# Substitutions in a minibinder against a bacteriophage protein

The starting design is a 65-residue helical minibinder that lays its second and third helices across the strands and neighboring loops of its target, a bacteriophage protein from Hyphomicrobiales (possibly a single domain of it). All structures and binding outcomes described here come from computation, not measurement.

Target sequence: MLASAFESYRQAIKSRHLSLVWHGYGSAIFLEIGELSTQQRRDGSDGNPKGEYTVMIEWSWRIESEAAILAGSWTDEQNWDEIFEPLVGRRIEDVVLFARLPELSITLEKGRYFTSFMTAEGQPAWTIFRNSRDDGKVSSISVVAGHVVEAFE

Starting design: MKEVVRRLEGYAKLAKEQPEKVDFSELYILVYKINEVDADELATAKNPEELEQTIEQLIERFKAQ

Structure prediction before any mutation:
Amino acid sequence: MLASAFESYRQAIKSRHLSLVWHGYGSAIFLEIGELSTQQRRDGSDGNPKGEYTVMIEWSWRIESEAAILAGSWTDEQNWDEIFEPLVGRRIEDVVLFARLPELSITLEKGRYFTSFMTAEGQPAWTIFRNSRDDGKVSSISVVAGHVVEAFE
Amino acid sequence: MKEVVRRLEGYAKLAKEQPEKVDFSELYILVYKINEVDADELATAKNPEELEQTIEQLIERFKAQ
């Protein structure tokens, strides 16, 4: 049985932990999953820590409990560390696609969900990177023209 | 590498002239496939001016290989 590219990423990410959350340019948020390691630049200098997988979500995201939306990308950025703090360290129970232009939802233990939810023009802006350590190459999945597409380097 | 540099030159111009049209996810993915650390430098930009400057630095870096 052949699994889809998404299913391969899903199975690999399940049971790993959310190890770090950080904020990038604009509304971009980065979730580092699994064991953190330092990457080297082309010149050999150290880079920032990366997980075994990295989820990037741009534009709109939200955090949910079982019954409510707790916070989202609209929340004042000065409060984001407090929002993320209780999530870091939680085990990932599942990664799911939802909606027709598929959005991404990451299920964390103890009933928390980190969810992409685009509300502006364009297409869903989430990406999952697989940060391979065996051959130094990475791959990723993202949405292109409404479909999940895998890209290799 | 010439294709990547060409695309980065386009993003640098866009960041300078029409920053609201920059698809940051597309730009990040383009660079991430080459070097995750370089891509993270893009993500640390605080505004379009810094983004454009970082793109220009990457262009020079990638041209020098």

On helix 2, binder Phe24, Tyr28, Ile29 and Tyr32 cover a largely hydrophobic surface that includes target Tyr25, Phe30, Met56 and Phe129. Binder Ser25 hydrogen-bonds to target Glu58, while binder Asp23 brings a like charge near that same glutamate.

On helix 3, binder Val37 rests against target Gln39 and Arg41, and binder Asp40 and Ala43 meet target Trp22. Binder Ala43 also makes a backbone-to-backbone hydrogen bond with target Tyr25, against which binder Ala45 and Leu51 pack. Each mutant is built from, and compared with, the best design so far, called the working design.

## Tyr28→Trp

Tyr28→Trp, in binder helix 2, is predicted to be deleterious. The tyrosine does two jobs: its ring lies against target Phe30, Met56 and Phe129, and it hydrogen-bonds to target Lys50. The mutant cannot be placed reliably on the target, so its contacts are unknown. Tryptophan is larger and lacks the hydroxyl, which may compromise both jobs. Tyr28 stays.

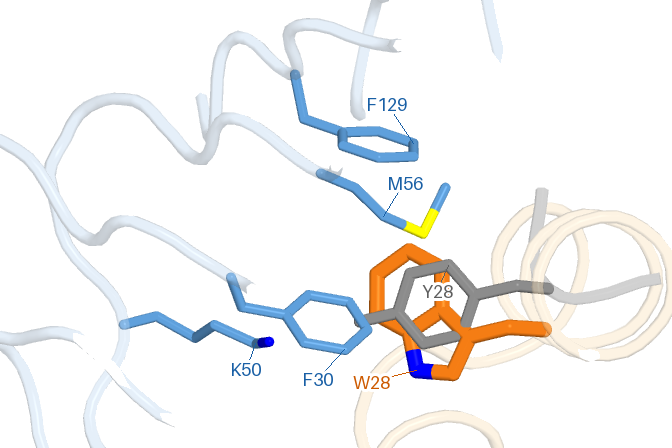
Binder Tyr28→Trp, with the old side chain in gray, the new one in orange, and target Phe30, Lys50, Met56 and Phe129 in blue. Throughout, dashed lines are the polar contacts of just the one model drawn; a bond that most other predictions lack is treated as absent in the text.

## Phe24→Val and Ile34→Trp

The mutant combining Phe24→Val and Ile34→Trp in helix 2 ranks worse and is set aside. Binder Phe24 sits against target Tyr25, Ala28 and Glu58, whereas binder Ile34 only grazes target Glu153. No dependable bound model emerges. Lost aromatic surface or added bulk could be responsible, and this pair cannot separate them.

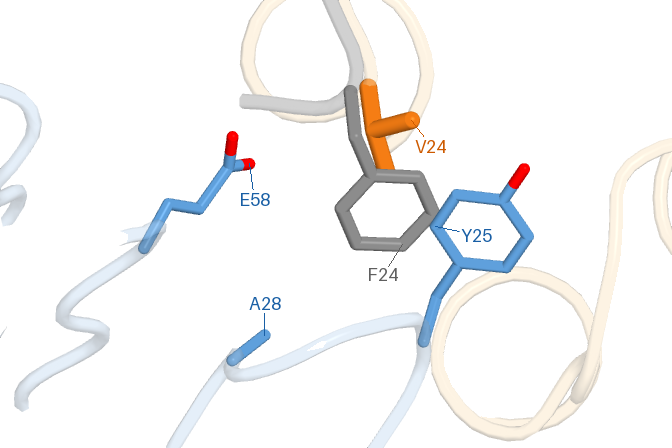
Binder Phe24→Val beside target Tyr25, Ala28 and Glu58.

## Ile29→Val and Ala45→Glu

With Ile29→Val and Ala45→Glu, predicted binding is essentially unchanged. In helix 2, the shorter valine keeps isoleucine's contact with target Phe129 but loses target Thr127. In the loop after helix 3, glutamate only brushes target Tyr25, where alanine packs against it. These small losses appear tolerable together, but neither substitution is carried forward.

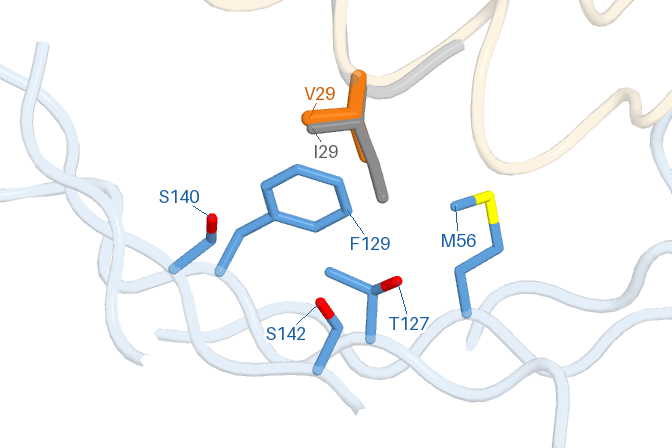
Binder Ile29→Val with target residues including Thr127 and Phe129.

## Asp40→Pro and Glu56→Lys

The pair Asp40→Pro and Glu56→Lys is disfavored by the calculation. Binder Asp40, in helix 3, lies against target Trp22 and forms a salt bridge with target Lys50, while binder Glu56, in helix 4, has no persistent target contact. The mutant's binding position is uncertain. Proline is the likelier cause, since it removes the charge and lacks the backbone NH used in helical hydrogen bonding, but it is not tested alone. Both substitutions are dropped.

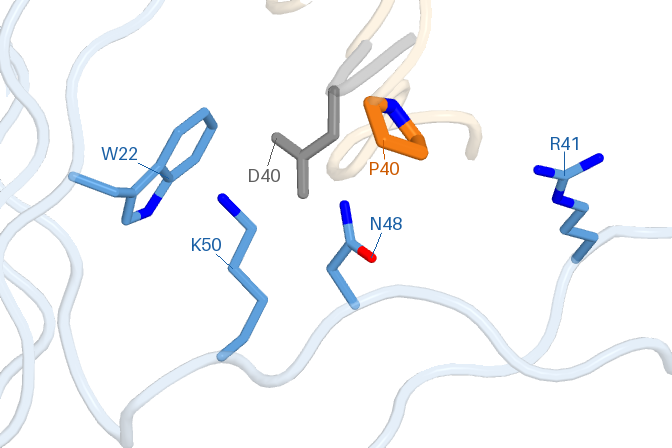
Binder Asp40→Pro, overlaid on the earlier design's pose, near target Trp22, Arg41, Asn48 and Lys50.

## Arg61→Ile

Arg61→Ile, in helix 4, ranks far better. The original arginine makes no lasting contact with the target, whereas isoleucine packs against target Arg42 in a loop. An arginine has a hydrocarbon stem below its charged tip, so it can offer a surface to a nonpolar neighbor. Removing a positive charge near target Arg42 may also relieve repulsion, which could help explain so large a gain. Ile61 enters the working design.

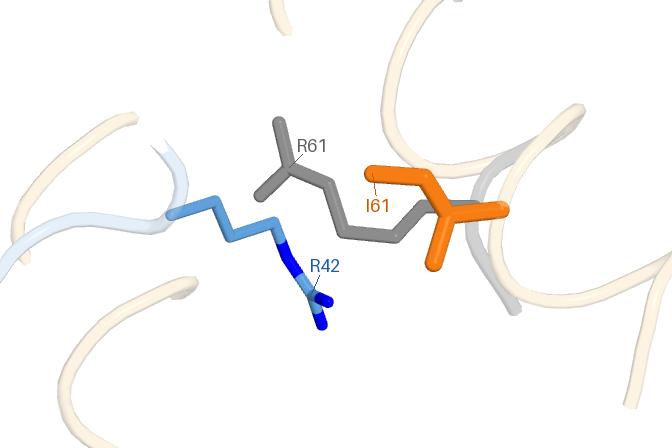
Binder Arg61→Ile next to target Arg42.

## Thr44→Tyr

Predicted binding is improved by Thr44→Tyr in helix 3. Threonine has no consistent partner on the target. Tyrosine reaches target Trp22 and Arg41 and hydrogen-bonds to the backbone of target Asn48. A ring with a polar tip seems well suited to this meeting of strand and loop, enough to outweigh the lost contact between binder Val37 and target Gln39. The working design now carries Tyr44 and Ile61.

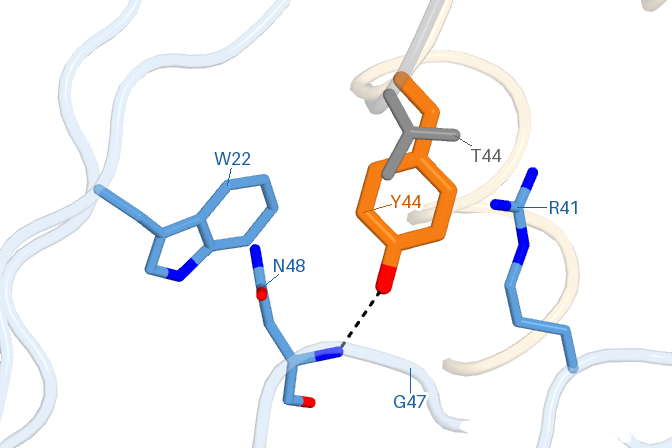
Binder Thr44→Tyr among target Trp22, Arg41, Gly47 and Asn48.

## Phe24→Leu

The Phe24→Leu mutant is inferior by the score. Leucine still meets target Tyr25 and makes a backbone hydrogen bond to target Glu58, but it gives up phenylalanine's packing against target Ala28 and Glu58. Farther along helix 2, binder Lys33 loses its contact with target Glu153. Hydrophobicity alone seems insufficient at position 24, where a broad, flat ring covers more of the surface. Phe24 is retained.

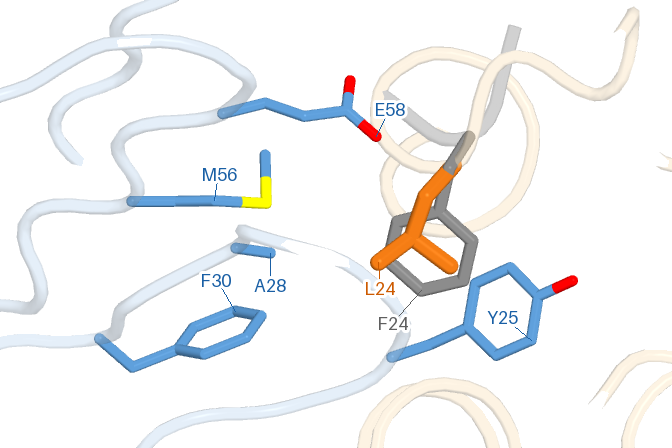
Binder Phe24→Leu with target Tyr25, Ala28, Phe30, Met56 and Glu58.

## Ile29→Phe

Ile29→Phe, in helix 2, reduces predicted binding. The ring keeps the contact with target Phe129 but trades target Thr127 for Ala151, and binder Lys33 again parts from target Glu153. Valine also loses Thr127, in a mutant with no evident penalty, so that loss is an unlikely explanation by itself. More plausibly, the larger ring alters how the helix sits. Ile29 stays.

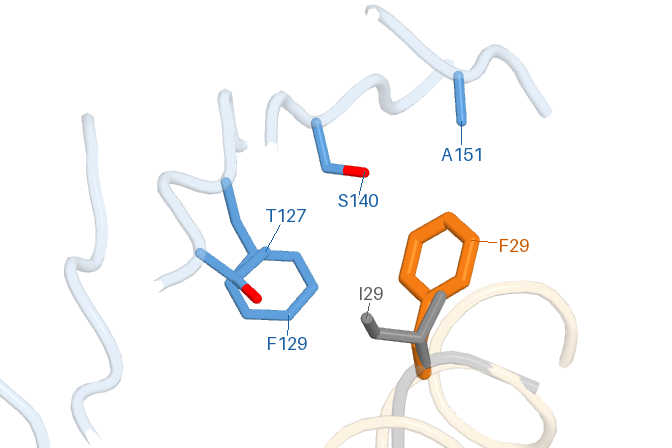
Binder Ile29→Phe near target Thr127, Phe129, Ser140 and Ala151.

## Phe24→Val

On its own, Phe24→Val ranks far worse and is not kept. Of phenylalanine's partners, valine retains only target Tyr25, and it lacks the backbone hydrogen bond to target Glu58 seen with leucine. The order of phenylalanine, then leucine, then valine suggests that the predicted penalty grows as this side chain shrinks. Valine's weaker preference for helices may add to it.

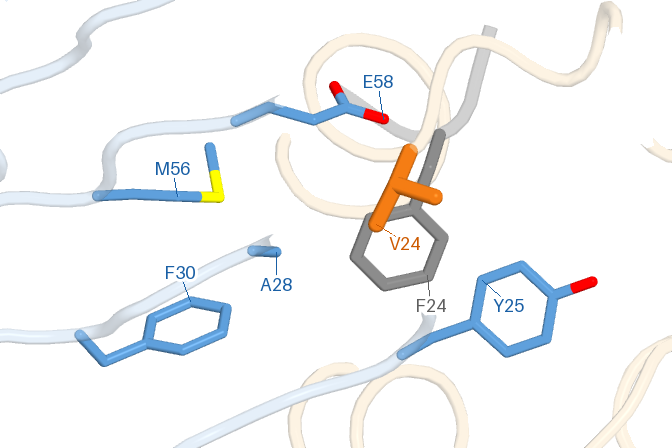
Binder Phe24→Val with target Tyr25, Ala28, Phe30, Met56 and Glu58.

## Asn47→Asp

Asn47→Asp, in the loop between helices 3 and 4, is predicted to be neutral. The two side chains have similar shapes, and each makes only glancing contact with target Tyr25. The added negative charge apparently finds little to attract or repel at this edge of the interface. The working design keeps Asn47.

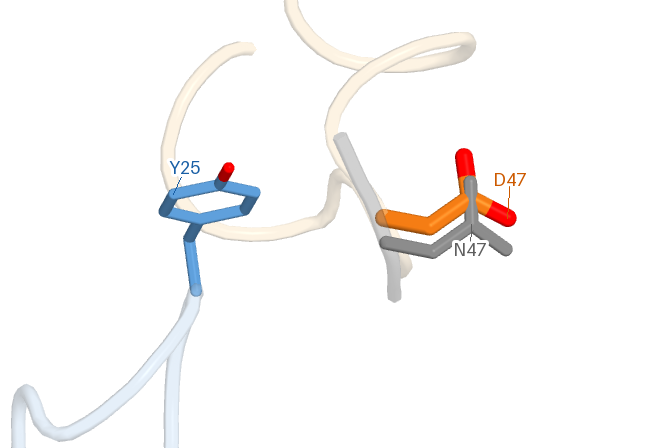
Binder Asn47→Asp beside target Tyr25.

## Ala45→Met

Ala45→Met, in the same loop, ranks about level with the working design. Alanine tucks against target Tyr25, while methionine merely skims target Tyr25 and Arg41. Its flexible chain can probably be accommodated without burying much useful surface. The substitution is not adopted.

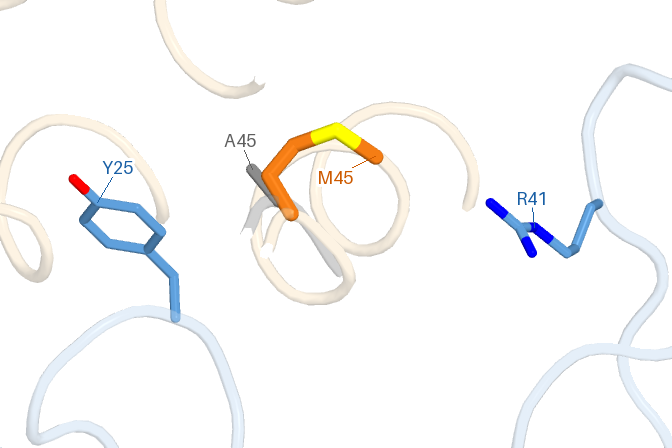
Binder Ala45→Met near target Tyr25 and Arg41.

## Ala45→Phe

Ala45→Phe is strongly disfavored by the calculation. No trustworthy complex is obtained to show what replaces alanine's contact with target Tyr25. Because methionine is tolerated here, as is glutamate in a double mutant, the position does not seem to require a tiny residue. A rigid ring may be unable to bend out of the way as those chains can. Ala45 remains.

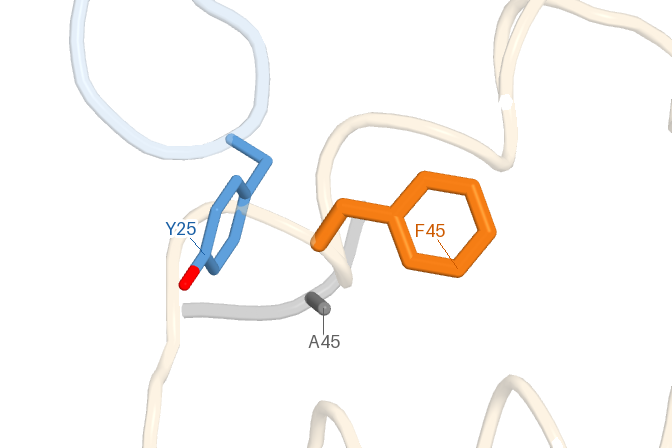
Binder Ala45→Phe, superimposed on the earlier design's pose, beside target Tyr25.

## Glu41→Gly

Glu41→Gly, in helix 3, is predicted to be deleterious. In the working design, binder Glu41 forms a salt bridge with target Arg41. Glycine holds no stable target contact, although binder Val37 regains its packing against target Gln39. The penalty probably reflects the missing charge pair, perhaps compounded by glycine's tendency to loosen a helix. Glu41 is kept.

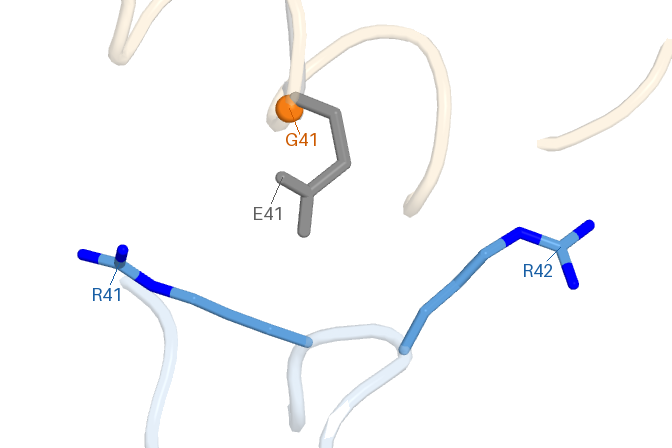
Binder Glu41→Gly with target Arg41 and Arg42.

## Lys33→Asp and Glu36→Arg

Together, Lys33→Asp in helix 2 and Glu36→Arg in helix 3 are predicted to be beneficial. Binder Lys33 packs against target Glu153, which the aspartate scarcely reaches. Binder Arg36, like the glutamate before it, is only marginally in contact with target Gln39, Lys50 and Asn131. These direct contacts do not explain the gain.

Nearby, however, binder Val37 recovers its packing against target Gln39, and binder Asp40 gains a hydrogen bond to that residue. The two charge reversals may help helix 3 settle against the target loop, though neither can be credited alone. Both join Tyr44 and Ile61 in the working design.

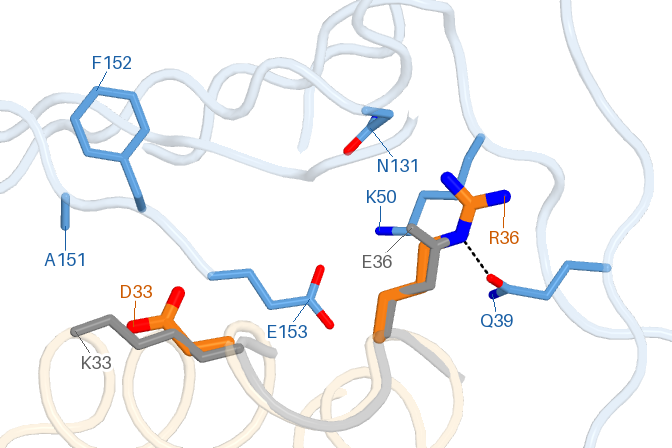
Binder Lys33→Asp and Glu36→Arg with target residues including Gln39, Lys50, Asn131 and Glu153.

## Leu42→Arg

Predicted binding is sharply reduced by Leu42→Arg in helix 3. Leucine makes only a faint contact with target Tyr25, and the mutant has no well-defined placement, so interface contacts offer little explanation. The leucine may help hold the binder's own helices together, in which case a charged replacement would be costly to bury. Leu42 stays.

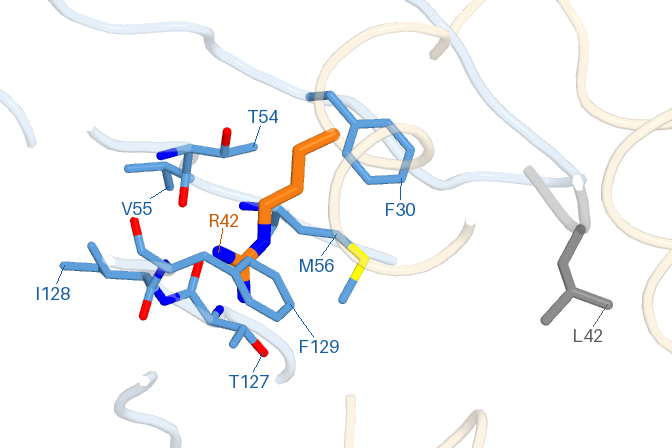
Binder Leu42→Arg, laid over the earlier design's pose, with target residues including Phe30, Met56, Thr127 and Phe129.

## Phe24→Leu and Tyr44→Asn

The mutant carrying Phe24→Leu and Tyr44→Asn ranks worse. Binder Leu24 keeps target Tyr25 but loses target Ala28 and Glu58. Binder Asn44 hydrogen-bonds to target Asn48 but lacks tyrosine's packing against target Trp22 and Arg41.

Neighboring contacts also change: binder Tyr32 and Asp40 now pack against target Lys50, and Asp40 also meets target Asn48 while losing its hydrogen bond to target Gln39. These adjustments apparently do not make up for the missing rings. Since Phe24→Leu is already disfavored alone, the share due to Asn44 is unclear. Neither is carried forward.

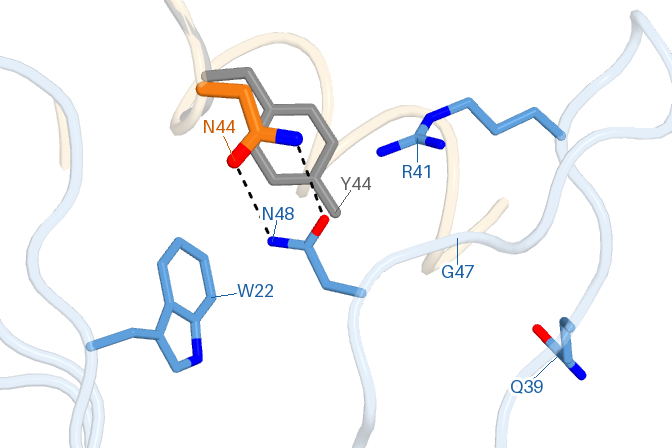
Binder Tyr44→Asn among target Trp22, Gln39, Arg41, Gly47 and Asn48.

## Tyr11→Phe

Tyr11→Phe, in helix 1, leaves predicted binding about the same. Neither residue engages the target in a sustained way, so the hydroxyl presumably matters little to the interface. The working design retains Tyr11.

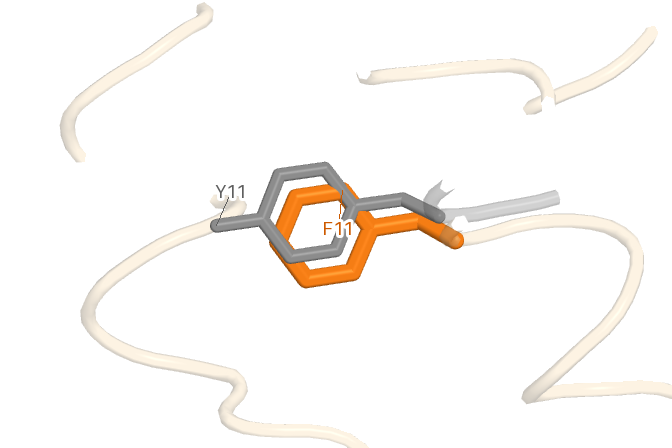
Binder Tyr11→Phe, with no target residue near enough to be drawn.

## Ile34→Tyr and Asn47→Val

The combination of Ile34→Tyr and Asn47→Val is markedly inferior by the score and is discarded. Binder Ile34 in helix 2 only grazes target Glu153, and binder Asn47 in the loop only brushes target Tyr25. With no reliable bound structure for the mutant, the contacts leave the drop unexplained. Both mutants with an aromatic residue at position 34 fare poorly, which could reflect crowding within the binder, but each carries a second substitution.

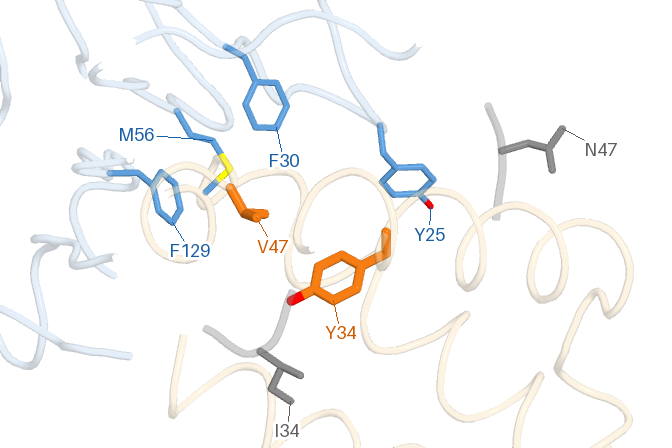
Binder Ile34→Tyr and Asn47→Val, overlaid on the earlier design's pose, with target Tyr25, Phe30, Met56 and Phe129.

## The final design

The best design of the series carries Lys33→Asp, Glu36→Arg, Thr44→Tyr and Arg61→Ile. It ranks far better than the start, and its interface is predicted with confidence.

Final design: MKEVVRRLEGYAKLAKEQPEKVDFSELYILVYDINRVDADELAYAKNPEELEQTIEQLIEIFKAQ

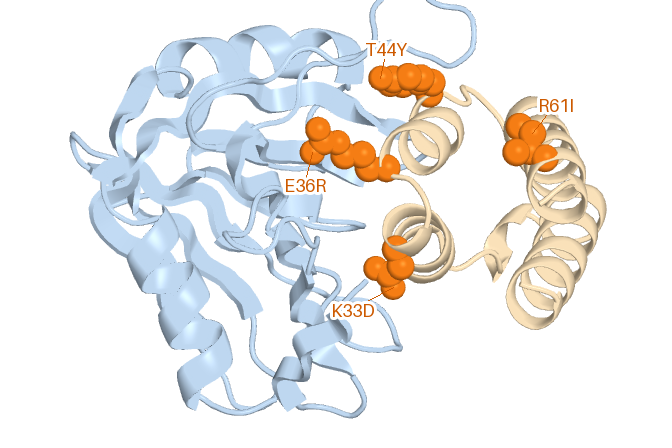
The whole final complex, with the target in pale blue, the binder in pale orange, and side chains that differ from the start as orange spheres.

## What this target wants from a binder

Over the target's strands, the predictions favor an aromatic face on helix 2. Binder position 24 does best with phenylalanine against target Tyr25, Ala28 and Glu58, and position 28 with a tyrosine that both packs and hydrogen-bonds. Position 29 suits a modest aliphatic side chain against target Phe129. Binder Ser25, Tyr32, Ala43 and Leu51 make the same contacts in the starting and final designs, although no substitution tests them.

Toward the target's basic loops, the predictions favor acidic residues combined with nonpolar packing. In the final model, binder Asp38, Asp40 and Glu41 pair with target Arg42, Lys50 and Arg41, respectively. Binder Tyr44 spans target Trp22 and Arg41, and binder Ile61, the source of the largest predicted gain, rests on target Arg42. Binder Asp33 and Arg36 are favored as a pair.

The calculations argue against shrinking binder Phe24, placing bulkier aromatics at positions 28, 29 or 45, putting glycine at 41, or having arginine at 42 or 61. Proline at 40 and aromatics at 34 are also suspect, though only on the evidence of double mutants.